The target is the transposase IS4-like domain-containing protein from Paenibacillus oryzae.

Target sequence: MNLLPLLIENRAEKNLAIRQTSCADKLHNIRSIKRDMKQYGEEAWTRFKRGRDSQEWCYKGLVERLGYKSRFKLLEELEDEVEEVFGPFIG

Starting antibody Fv, numbered sequentially along each chain: VH: QVQLRESGPGLVKPSQTLSLTCTVSGDSISKGRDYWNWIRQRPGRGLEWIGYINKKGFTRYNPSLRSRIAISLETAKNQLSLRLSSVSAADTAIYYCARLSRKPGQPMPPYVIGFWGQGTLVTVSS VL: DIQMTQSPSSLSASVGDRVTITCRASHNINYRFNWYQQKPGKAPKLLIYAADVLQSGVPSRFSGSGSRTDFTLTISSLQPEDFAAYYCQQGMFGPWTFGQGTRLEIK

In silico complex, binder last:
């Protein structure tokens, strides 16, 4: 019996659950950042050792990695919040 | 049919504030997910992105100009504006406003600059 | 800032020629890359977005290719109306930056 398809299936299911949990955590965090920006402006970024650009990279990269294979509602919410905080890609 | 049109003084003296307005017709700046941009083209230096504003008032500015820029919306007039303070000859350029709009493609879909104003030349000279 | 370097700076070609313009990014920008055409006295016009997607209304003789750092615009059969400047642009990292331009002259 070939076990490779079963292992792939198990990883896909586990990855989806892990991806949704990660997405929920990041959604909470990005909403906190948005609130801080509203209250403190650019000073909201001083609490991050590597600053705004590093956070932008992290969030946008995460959304892309979670994306095409596993489209779900929480990902769409995270994408919208990440875009509101950091802006879009051109192209 | 969407059109954007820049207006403002063509001549500004050094150290003054450059002030431009972009009037949008055929579209609403208070709807959708568009970003409203200013982009300039300086002689011999090509195109430079200045910044954007969205309908909720969120802005992002080119760091090289950030201390001198203010971009705002006047939604009742369907207009956006650019103020650039403390200008010098280096700010002489053709200034464009432009609409950045979402295309299909998930996740983090591409946006495109599909509509540009005609541009307005601003000269900074004594 | 991400530097975008176009090659060549200018070229001359005849109607019907296949023309290739390249653009190199100083950093990996995946596919967040665009091409624009600008005719004298006019605003830039979008030709290609996301490296290889043709904008609506742009003739099919235009095509784009490439990813990461190396990108190419191709005009498969040059027409008289293609006399223009061409600019590449990266849209991945703020501030969004443009190449210095390529001027295409028709012989």
């Amino acid at each position: 019996m070939n076990l490779l398809p079963l292992l792939i299936e198990n990883r896909a299911e586990k990855n989806l659950a892990i991806r949704q949990t990660s997405c929920a955590d990041k959604l909470h965090n990005i909403r906190s950042i948005k609130r801080d920006m509203k209250q403190y402006g650019e000073e909201a970024w001083t609490r991050f050792k590597r600053g705004r650009d590093s956070q932008e990279w992290c969030y946008k990269g995460l959304v892309e990695r979670l994306g095409y294979k596993s489209r779900f509602k929480l990902l769409e919410e995270l994408e919208d919040e990440v875009e509101e905080v950091f802006g879009p890609f051109i192209g | 049919q969407v059109q954007l049109r820049e207006s403002g003084p063509g001549l500004v003296k050094p150290s003054q504030t450059l002030s431009l307005t972009c009037t949008v017709s055929g579209d609403s700046i208070s709807k959708g997910r568009d970003y409203w941009n200013w982009i300039r083209q300086r002689p011999g230096r090509g195109l430079e992105w200045i910044g954007y504003i969205n309908k909720k008032g969120f802005t992002r500015y080119n760091p090289s100009l950030r201390s001198r820029i203010a971009i705002s919306l006047e939604t009742a007039k369907n207009q956006l504006s650019l103020r650039l303070s403390s200008v010098s000859a280096a700010d002489t350029a053709i200034y464009y406003c432009a609409r950045l709009s979402r295309k299909p493609g998930q996740p983090m879909p591409p946006y495109v600059i599909g509509f540009w104003g005609q541009g307005t030349l601003v000269t900074v000279s004594s | 800032d991400i530097q975008m370097t176009q090659s060549p700076s200018s070229l001359s070609a005849s109607v019907g020629d296949r023309v290739t313009i390249t653009c190199r990014a100083s950093h990996n920008i995946n596919y967040r890359f665009n091409w624009y055409q600008q005719k004298p006295g006019k605003a830039p016009k979008l030709l290609i977005y996301a490296a290889d997607v043709l904008q609506s209304g742009v003739p099919s003789r235009f095509s784009g290719s490439g990813s990461r750092t190396d990108f190419t615009l191709t005009i498969s059969s040059l027409q008289p109306e293609d006399f223009a400047a061409y600019y590449c642009q990266q849209g991945m990292f703020g501030p969004w930056t443009f190449g210095q331009g390529t001027r295409l002259e028709i012989k």

All structures and binding changes described here are predictions from a computational model, not experimental observations.

## Round 1: Three loops at once

What does H:Arg33Lys/H:Tyr111His/L:Gly91Lys do to the starting design? (H: and L: mark the antibody's heavy and light chains; unprefixed residues are the target's.)

Prediction: The variant is predicted to bind far more weakly, so the start remains the parent, the best design so far. In the parent, H:Arg33 forms salt bridges with Asp80 and Glu83, H:Tyr111 contacts Glu83 and the target's C-terminal tail, and L:Gly91 makes a backbone hydrogen bond with Ile90. The variant cannot be placed reliably, leaving the cause open.

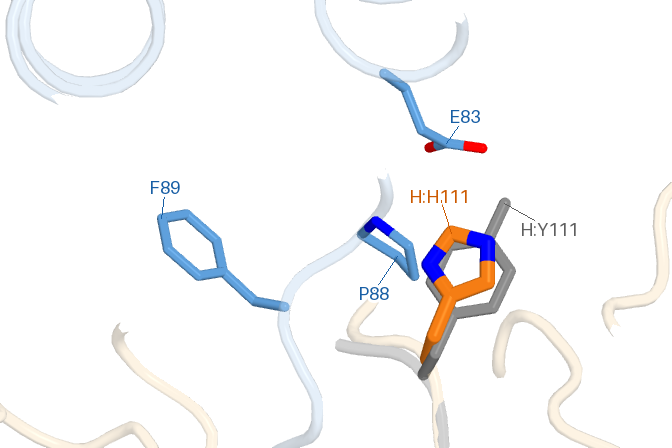
H:Tyr111His overlaid on the parent's pose near Glu83, Pro88 and Phe89, with the old side chain gray, the new one orange and target residues blue. The close-ups each come from a single predicted structure, whose polar contacts are dashed; the text follows the consensus of the predictions, so the two can differ.

## Round 2: CDR-H1 and CDR-L1

How does H:Arg33Lys/L:Asn30Phe fare?

Prediction: Predicted binding is improved, and this becomes the parent. L:Asn30 has no lasting contact, whereas phenylalanine lies against Glu64 and Arg65, whose side chains have greasy stems that a ring can cover. That probably outweighs the salt bridges given up by H:Lys33, especially as H:Arg102 now pairs with Glu83.

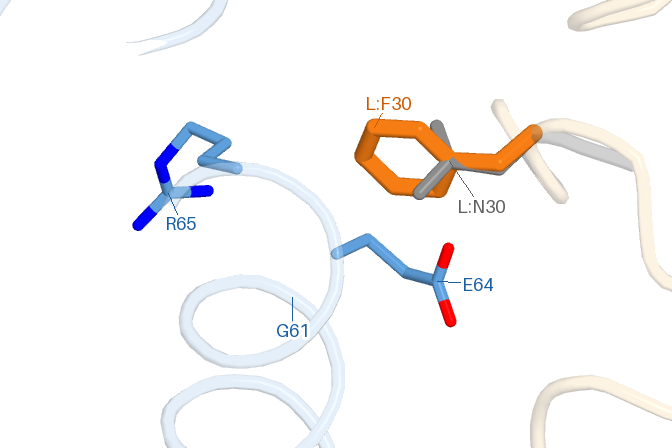
L:Asn30Phe beside Gly61, Glu64 and Arg65, with the old binder overlaid on the new pose.

## Round 3: Redistributing bulk

What follows from H:Leu100Met/L:Tyr31Trp/L:Phe93Gly?

Prediction: The combination is predicted to be severely damaging and is dropped. H:Met100 adds Pro88 to its Ile90 contact, and L:Trp31 engages Glu64 and Tyr68 where tyrosine had little contact. But glycine removes the L:Phe93 ring from Trp57 and Lys60, and L:Asn34 and L:Gly91 lose their hydrogen bonds to Ile90. The losses appear to matter more than the additions.

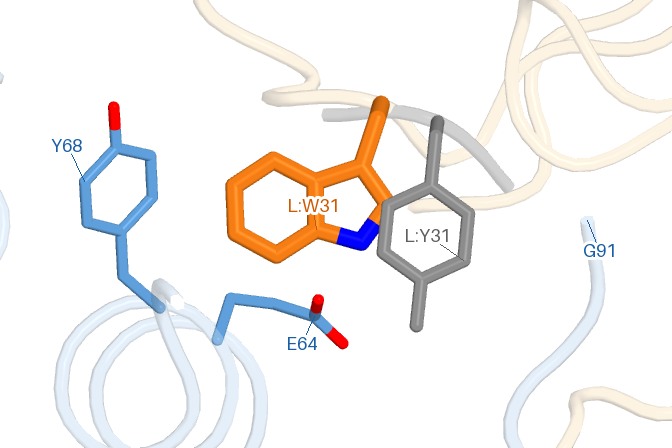
L:Tyr31Trp with Glu64, Tyr68 and Gly91.

## Round 4: An amide and a ring

Does H:Met108Asn/L:Arg32Phe help or hurt?

Prediction: It is computed to be unfavorable, and the parent stays. In CDR-L1, L:Arg32 forms a salt bridge with Glu64, rests on Phe89 and hydrogen-bonds to the Gly91 backbone. Phenylalanine offers packing alone, a likely cost. In CDR-H3, H:Asn108 also gives up most of methionine's contact with Glu76 and Glu79.

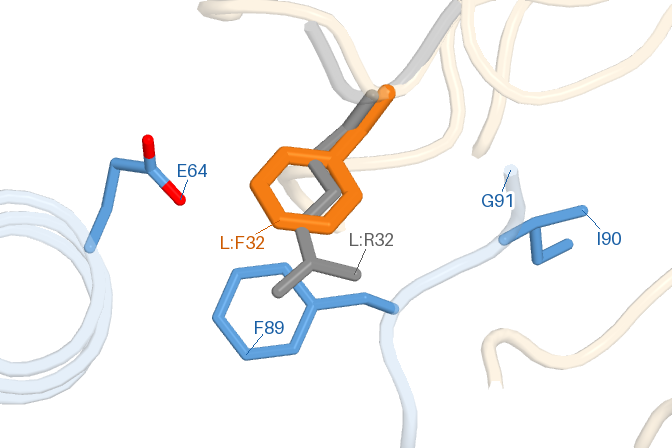
L:Arg32Phe among Glu64, Phe89, Ile90 and Gly91.

## Round 5: Both CDR3 loops

What is the effect of H:Met108Ser/L:Phe93Met?

Prediction: Predicted binding is essentially unchanged, so the parent is kept. H:Ser108 exchanges packing on Glu76 and Glu79 for a hydrogen bond to Arg71. L:Met93 leaves Lys60 but still covers Trp57 and reaches Asp53 and Glu56. Together with round 3, this suggests that the position needs hydrophobic bulk, though not necessarily a ring.

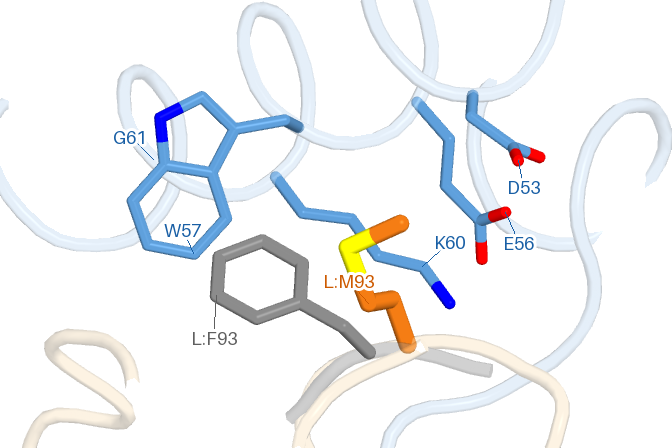
L:Phe93Met near Asp53, Glu56, Trp57 and Lys60.

## Round 6: Charge and size

What happens with H:Lys33Glu/H:Leu100Phe/L:Arg32Thr?

Prediction: This design is predicted to bind worse and is set aside. H:Glu33 loses lysine's slight contact with Glu83, and H:Phe100 meets Ile90 just as leucine does. L:Thr32 keeps Phe89 and hydrogen-bonds to Glu64, but a neutral hydroxyl may be a poor substitute for the salt bridge. L:Asn34 also stops packing on Ile90.

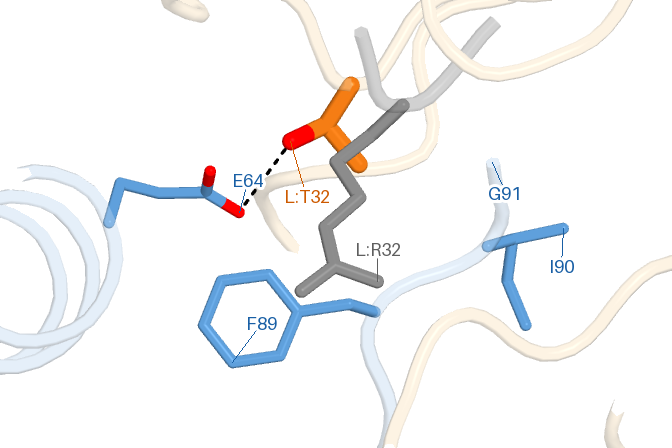
L:Arg32Thr with Glu64, Phe89, Ile90 and Gly91.

## Round 7: Larger side chains

How does the interface respond to H:Leu100Trp/L:Gly91Asn?

Prediction: Predicted binding is sharply reduced, and neither replacement is kept. H:Trp100 touches Pro88 as well as Ile90, while L:Asn91 presses on Ile90 without glycine's backbone hydrogen bond. The antibody shifts, separating H:Ile113 from Ile90 and breaking H:Tyr111's bond to Gly91. The pocket around Ile90 is probably overfilled.

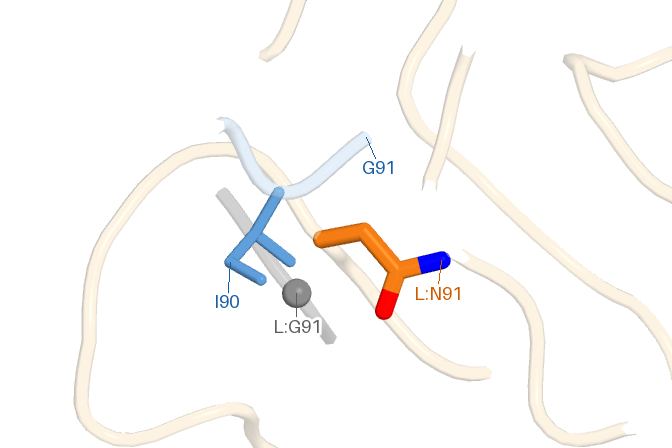
L:Gly91Asn next to the target's Ile90 and Gly91.

## Round 8: A charge reversal

What comes of H:Arg60Glu/L:Asn34Ser?

Prediction: The pair is predicted to be tolerated, with no clear gain, so the parent stands. In CDR-H2, H:Arg60 hydrogen-bonds to the Val85 and Phe86 backbone but sits near the like-charged Arg52. Glutamate swaps those bonds for a salt bridge with Arg52. The shorter L:Ser34 loses asparagine's hydrogen bond and packing with Ile90. Gains and losses may cancel.

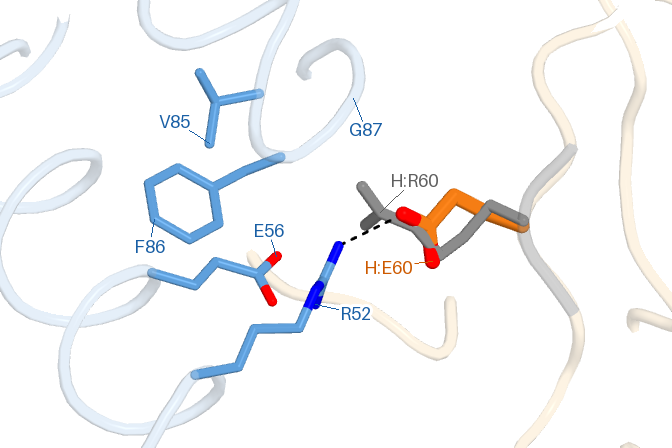
H:Arg60Glu near Arg52, Val85 and Phe86.

## Round 9: Reshaping CDR-H3 and CDR-L3

Where does H:Pro110Ile/H:Tyr111Ser/L:Met92Phe lead?

Prediction: The trio is predicted to be advantageous and becomes the new parent. L:Met92 touches Lys60, Glu64 and Phe89; phenylalanine leaves Glu64 and spans Trp57, Lys60, Gly61 and Phe89, plausibly fitting between helix and tail. H:Ile110 rests on Gly91 as proline does. H:Ser111 gives up tyrosine's contacts with Glu83 and Pro88 but retains the backbone bond to Gly91, and L:Gln89 gains contact with Ile90. No replacement can be credited alone.

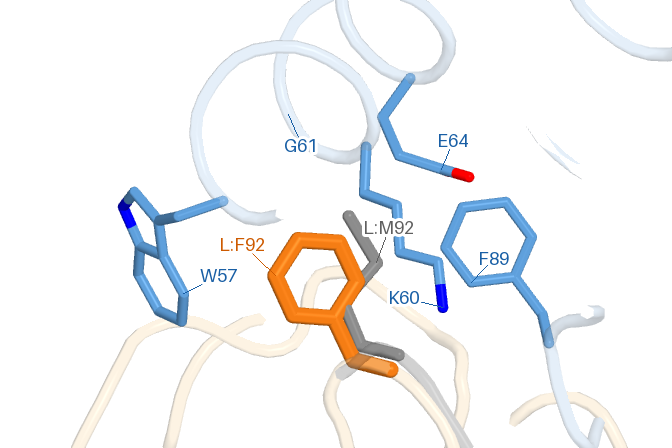
L:Met92Phe among Trp57, Lys60, Gly61, Glu64 and Phe89.

## Round 10: Serine, tyrosine and valine

How does H:Met108Ser/L:Arg32Tyr/L:Phe92Val compare?

Prediction: It is predicted to bind more weakly and is not adopted. L:Val92 holds Lys60 and Phe89 but falls short of Trp57 and Gly61. L:Tyr32 turns the Glu64 salt bridge into a neutral hydrogen bond. H:Ser108 hydrogen-bonds to Arg71 instead of packing on it; its appearance in the neutral round 5 makes the light-chain replacements likelier causes.

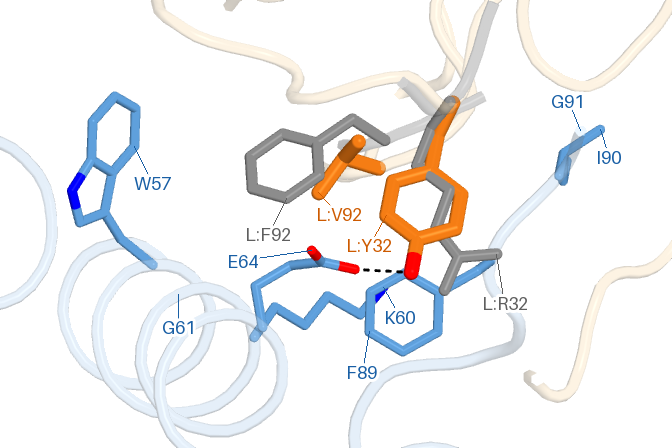
L:Phe92Val and L:Arg32Tyr with Trp57, Lys60, Glu64 and Phe89.

## Round 11: Moving light-chain charges

What does L:Asn28Asp/L:Arg32Tyr/L:Gly91Arg bring?

Prediction: The set is computed to be highly unfavorable and is discarded. L:Asp28 only grazes Trp57, as asparagine does. L:Tyr32 packs on Phe89 and Ile90 without arginine's polar bonds. L:Arg91 loses the backbone bond to Ile90, and both H:Leu100 and H:Ile113 let go of that residue, again suggesting there is little room for a side chain here.

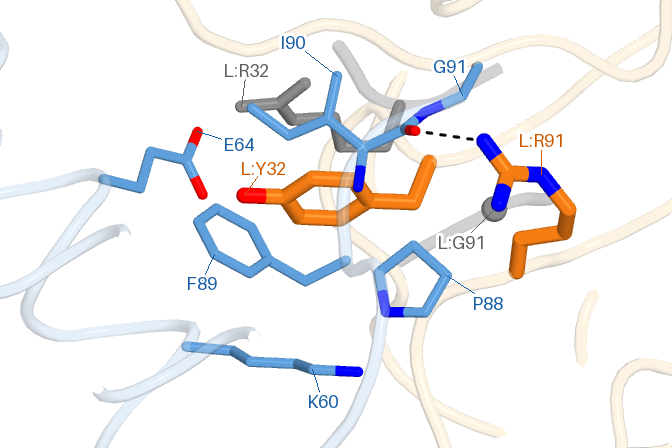
L:Arg32Tyr and L:Gly91Arg near Glu64, Phe89, Ile90 and the target's Gly91.

## Round 12: CDR-H1 and CDR-L2

What difference does H:Tyr35Arg/L:Ala50Ser make?

Prediction: Predicted binding is reduced, so the parent is retained. H:Tyr35 hydrogen-bonds to Glu83 and packs on it and on Pro88. Arginine might seem a natural partner for glutamate, yet it bonds to the Glu83 backbone without a salt bridge and packs only on Pro88. L:Ala50 and L:Ser50 both just skim Gly91, so the missing ring is the likelier cause.

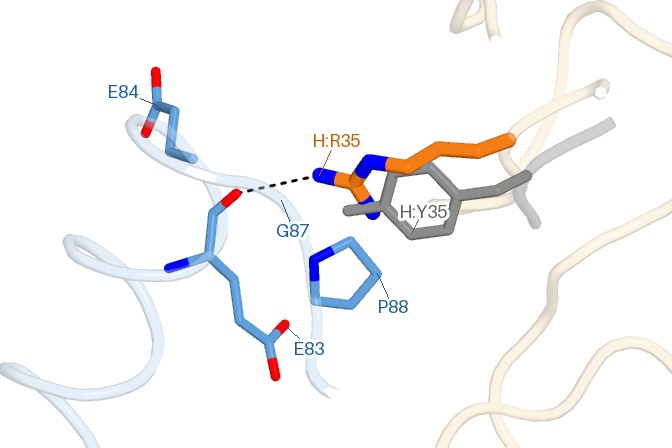
H:Tyr35Arg beside Glu83 and Pro88.

## Round 13: Small polar residues

What results from H:Tyr52Asn/L:Phe30Ser?

Prediction: The pair is predicted to be damaging and goes no further. H:Asn52 loses tyrosine's contact with Pro88. L:Ser30 touches Trp57 instead of covering Gly61, Glu64 and Arg65. The pose moves, and L:Asn34 loses its hydrogen bond to Ile90. The two rings may help hold the antibody in position.

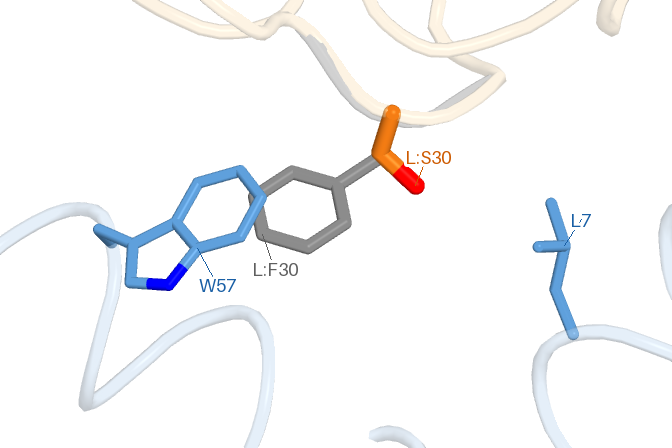
L:Phe30Ser near Leu7 and Trp57, with the old binder overlaid on the new pose.

## Round 14: Two aliphatic replacements

How does L:Phe33Leu/L:Phe92Ala turn out?

Prediction: The variant is predicted to bind much worse, leaving the parent in place. L:Phe33 and L:Leu33 hardly meet the target, though an effect on loop shape is possible. L:Ala92 loses phenylalanine's packing across Trp57, Lys60, Gly61 and Phe89, and L:Arg32's bond to Gly91 disappears. As with valine, a small side chain seems to leave this site underfilled.

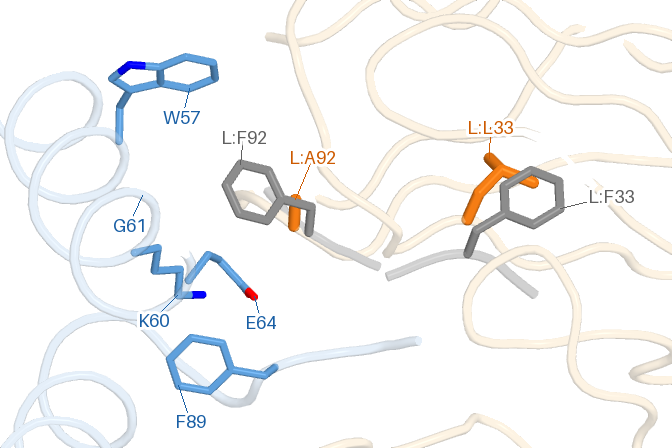
L:Phe92Ala and L:Phe33Leu with Trp57, Lys60, Gly61 and Phe89.

## Round 15: Loops and framework

What is the outcome of H:Ile113Tyr/L:Tyr49Leu/L:Gly91Ser?

Prediction: Predicted binding is greatly reduced, and the parent stays. H:Tyr113 scarcely reaches Ile90, which isoleucine packs against, and the framework residue L:Leu49 loses a faint contact with Gly91. L:Ser91 touches Ile90 but lacks glycine's backbone bond. The pose shifts, and L:Arg32 and L:Asn34 lose their hydrogen bonds to the tail. Even serine may be too large here.

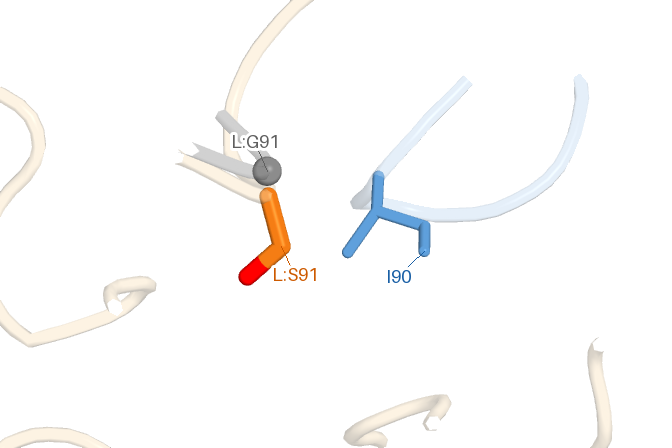
L:Gly91Ser beside Ile90, with the old binder overlaid on the new pose.

## Round 16: Rearranging aromatics

What does H:Tyr52Thr/L:Arg32Phe/L:Phe33Tyr do?

Prediction: It is computed to be unfavorable and is not kept. H:Thr52 leaves Pro88, while L:Phe32 packs on Phe89 and Gly91 without arginine's salt bridge or hydrogen bond. L:Tyr33 stays as peripheral as phenylalanine. New H:Phe58 contacts with Phe86 and Gly87 apparently do not compensate.

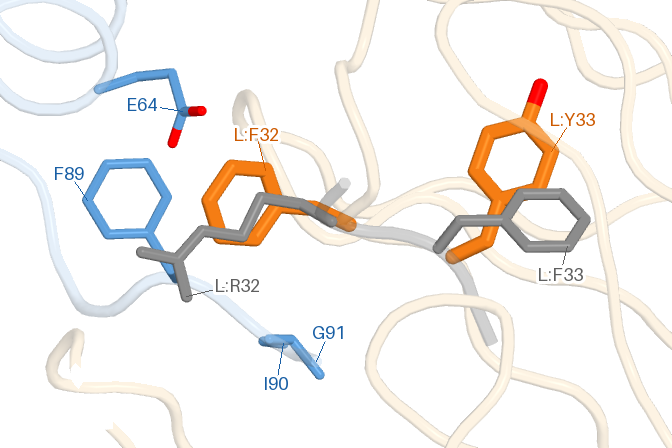
L:Arg32Phe and L:Phe33Tyr near Glu64, Phe89, Ile90 and Gly91.

## What the predictions favor

The best design comes from round 9 and carries H:Arg33Lys/H:Pro110Ile/H:Tyr111Ser/L:Asn30Phe/L:Met92Phe. It is predicted to bind more tightly than the start, with a confidently modelled interface.

Final sequence: VH: QVQLRESGPGLVKPSQTLSLTCTVSGDSISKGKDYWNWIRQRPGRGLEWIGYINKKGFTRYNPSLRSRIAISLETAKNQLSLRLSSVSAADTAIYYCARLSRKPGQPMPISVIGFWGQGTLVTVSS VL: DIQMTQSPSSLSASVGDRVTITCRASHNIFYRFNWYQQKPGKAPKLLIYAADVLQSGVPSRFSGSGSRTDFTLTISSLQPEDFAAYYCQQGFFGPWTFGQGTRLEIK

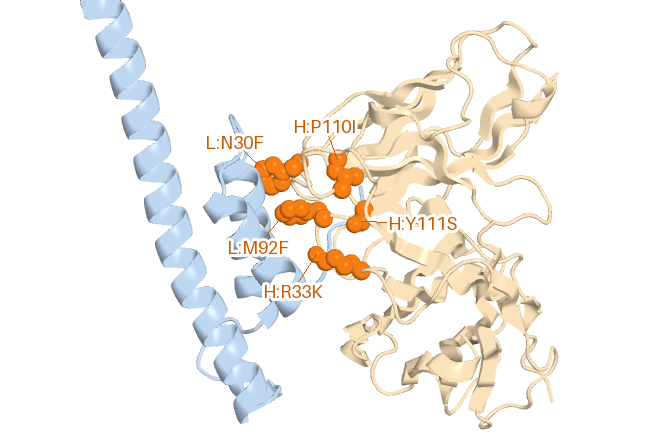
The whole final complex, with the target pale blue, the binder pale orange and side chains that differ from the start as orange spheres.

Because replacements always come in groups, preferences at single positions are inferences. The predictions favor a snug grip on the target's tail, Pro88 to Gly91. H:Leu100, H:Ile113 and L:Trp96 provide hydrophobic packing around Ile90, while L:Gly91, L:Asn34 and H:Ser111 hydrogen-bond to the tail's backbone. Tyrosines at H:35 and H:52 cover Pro88, and the former also bonds to Glu83.

Along the helix from Trp57 to Arg65, the predictions favor large hydrophobic side chains: phenylalanine at L:30 and L:92, and phenylalanine or methionine at L:93. Arginine at L:32 links that helix to the tail, pairing with Glu64 while bonding to Gly91. H:60, H:108 and H:111 appear more adaptable.

The changes to avoid are adding any side chain at L:91, crowding Ile90 with larger residues, removing the charge at L:32, and trading the rings on Pro88 or the helix for small or polar side chains.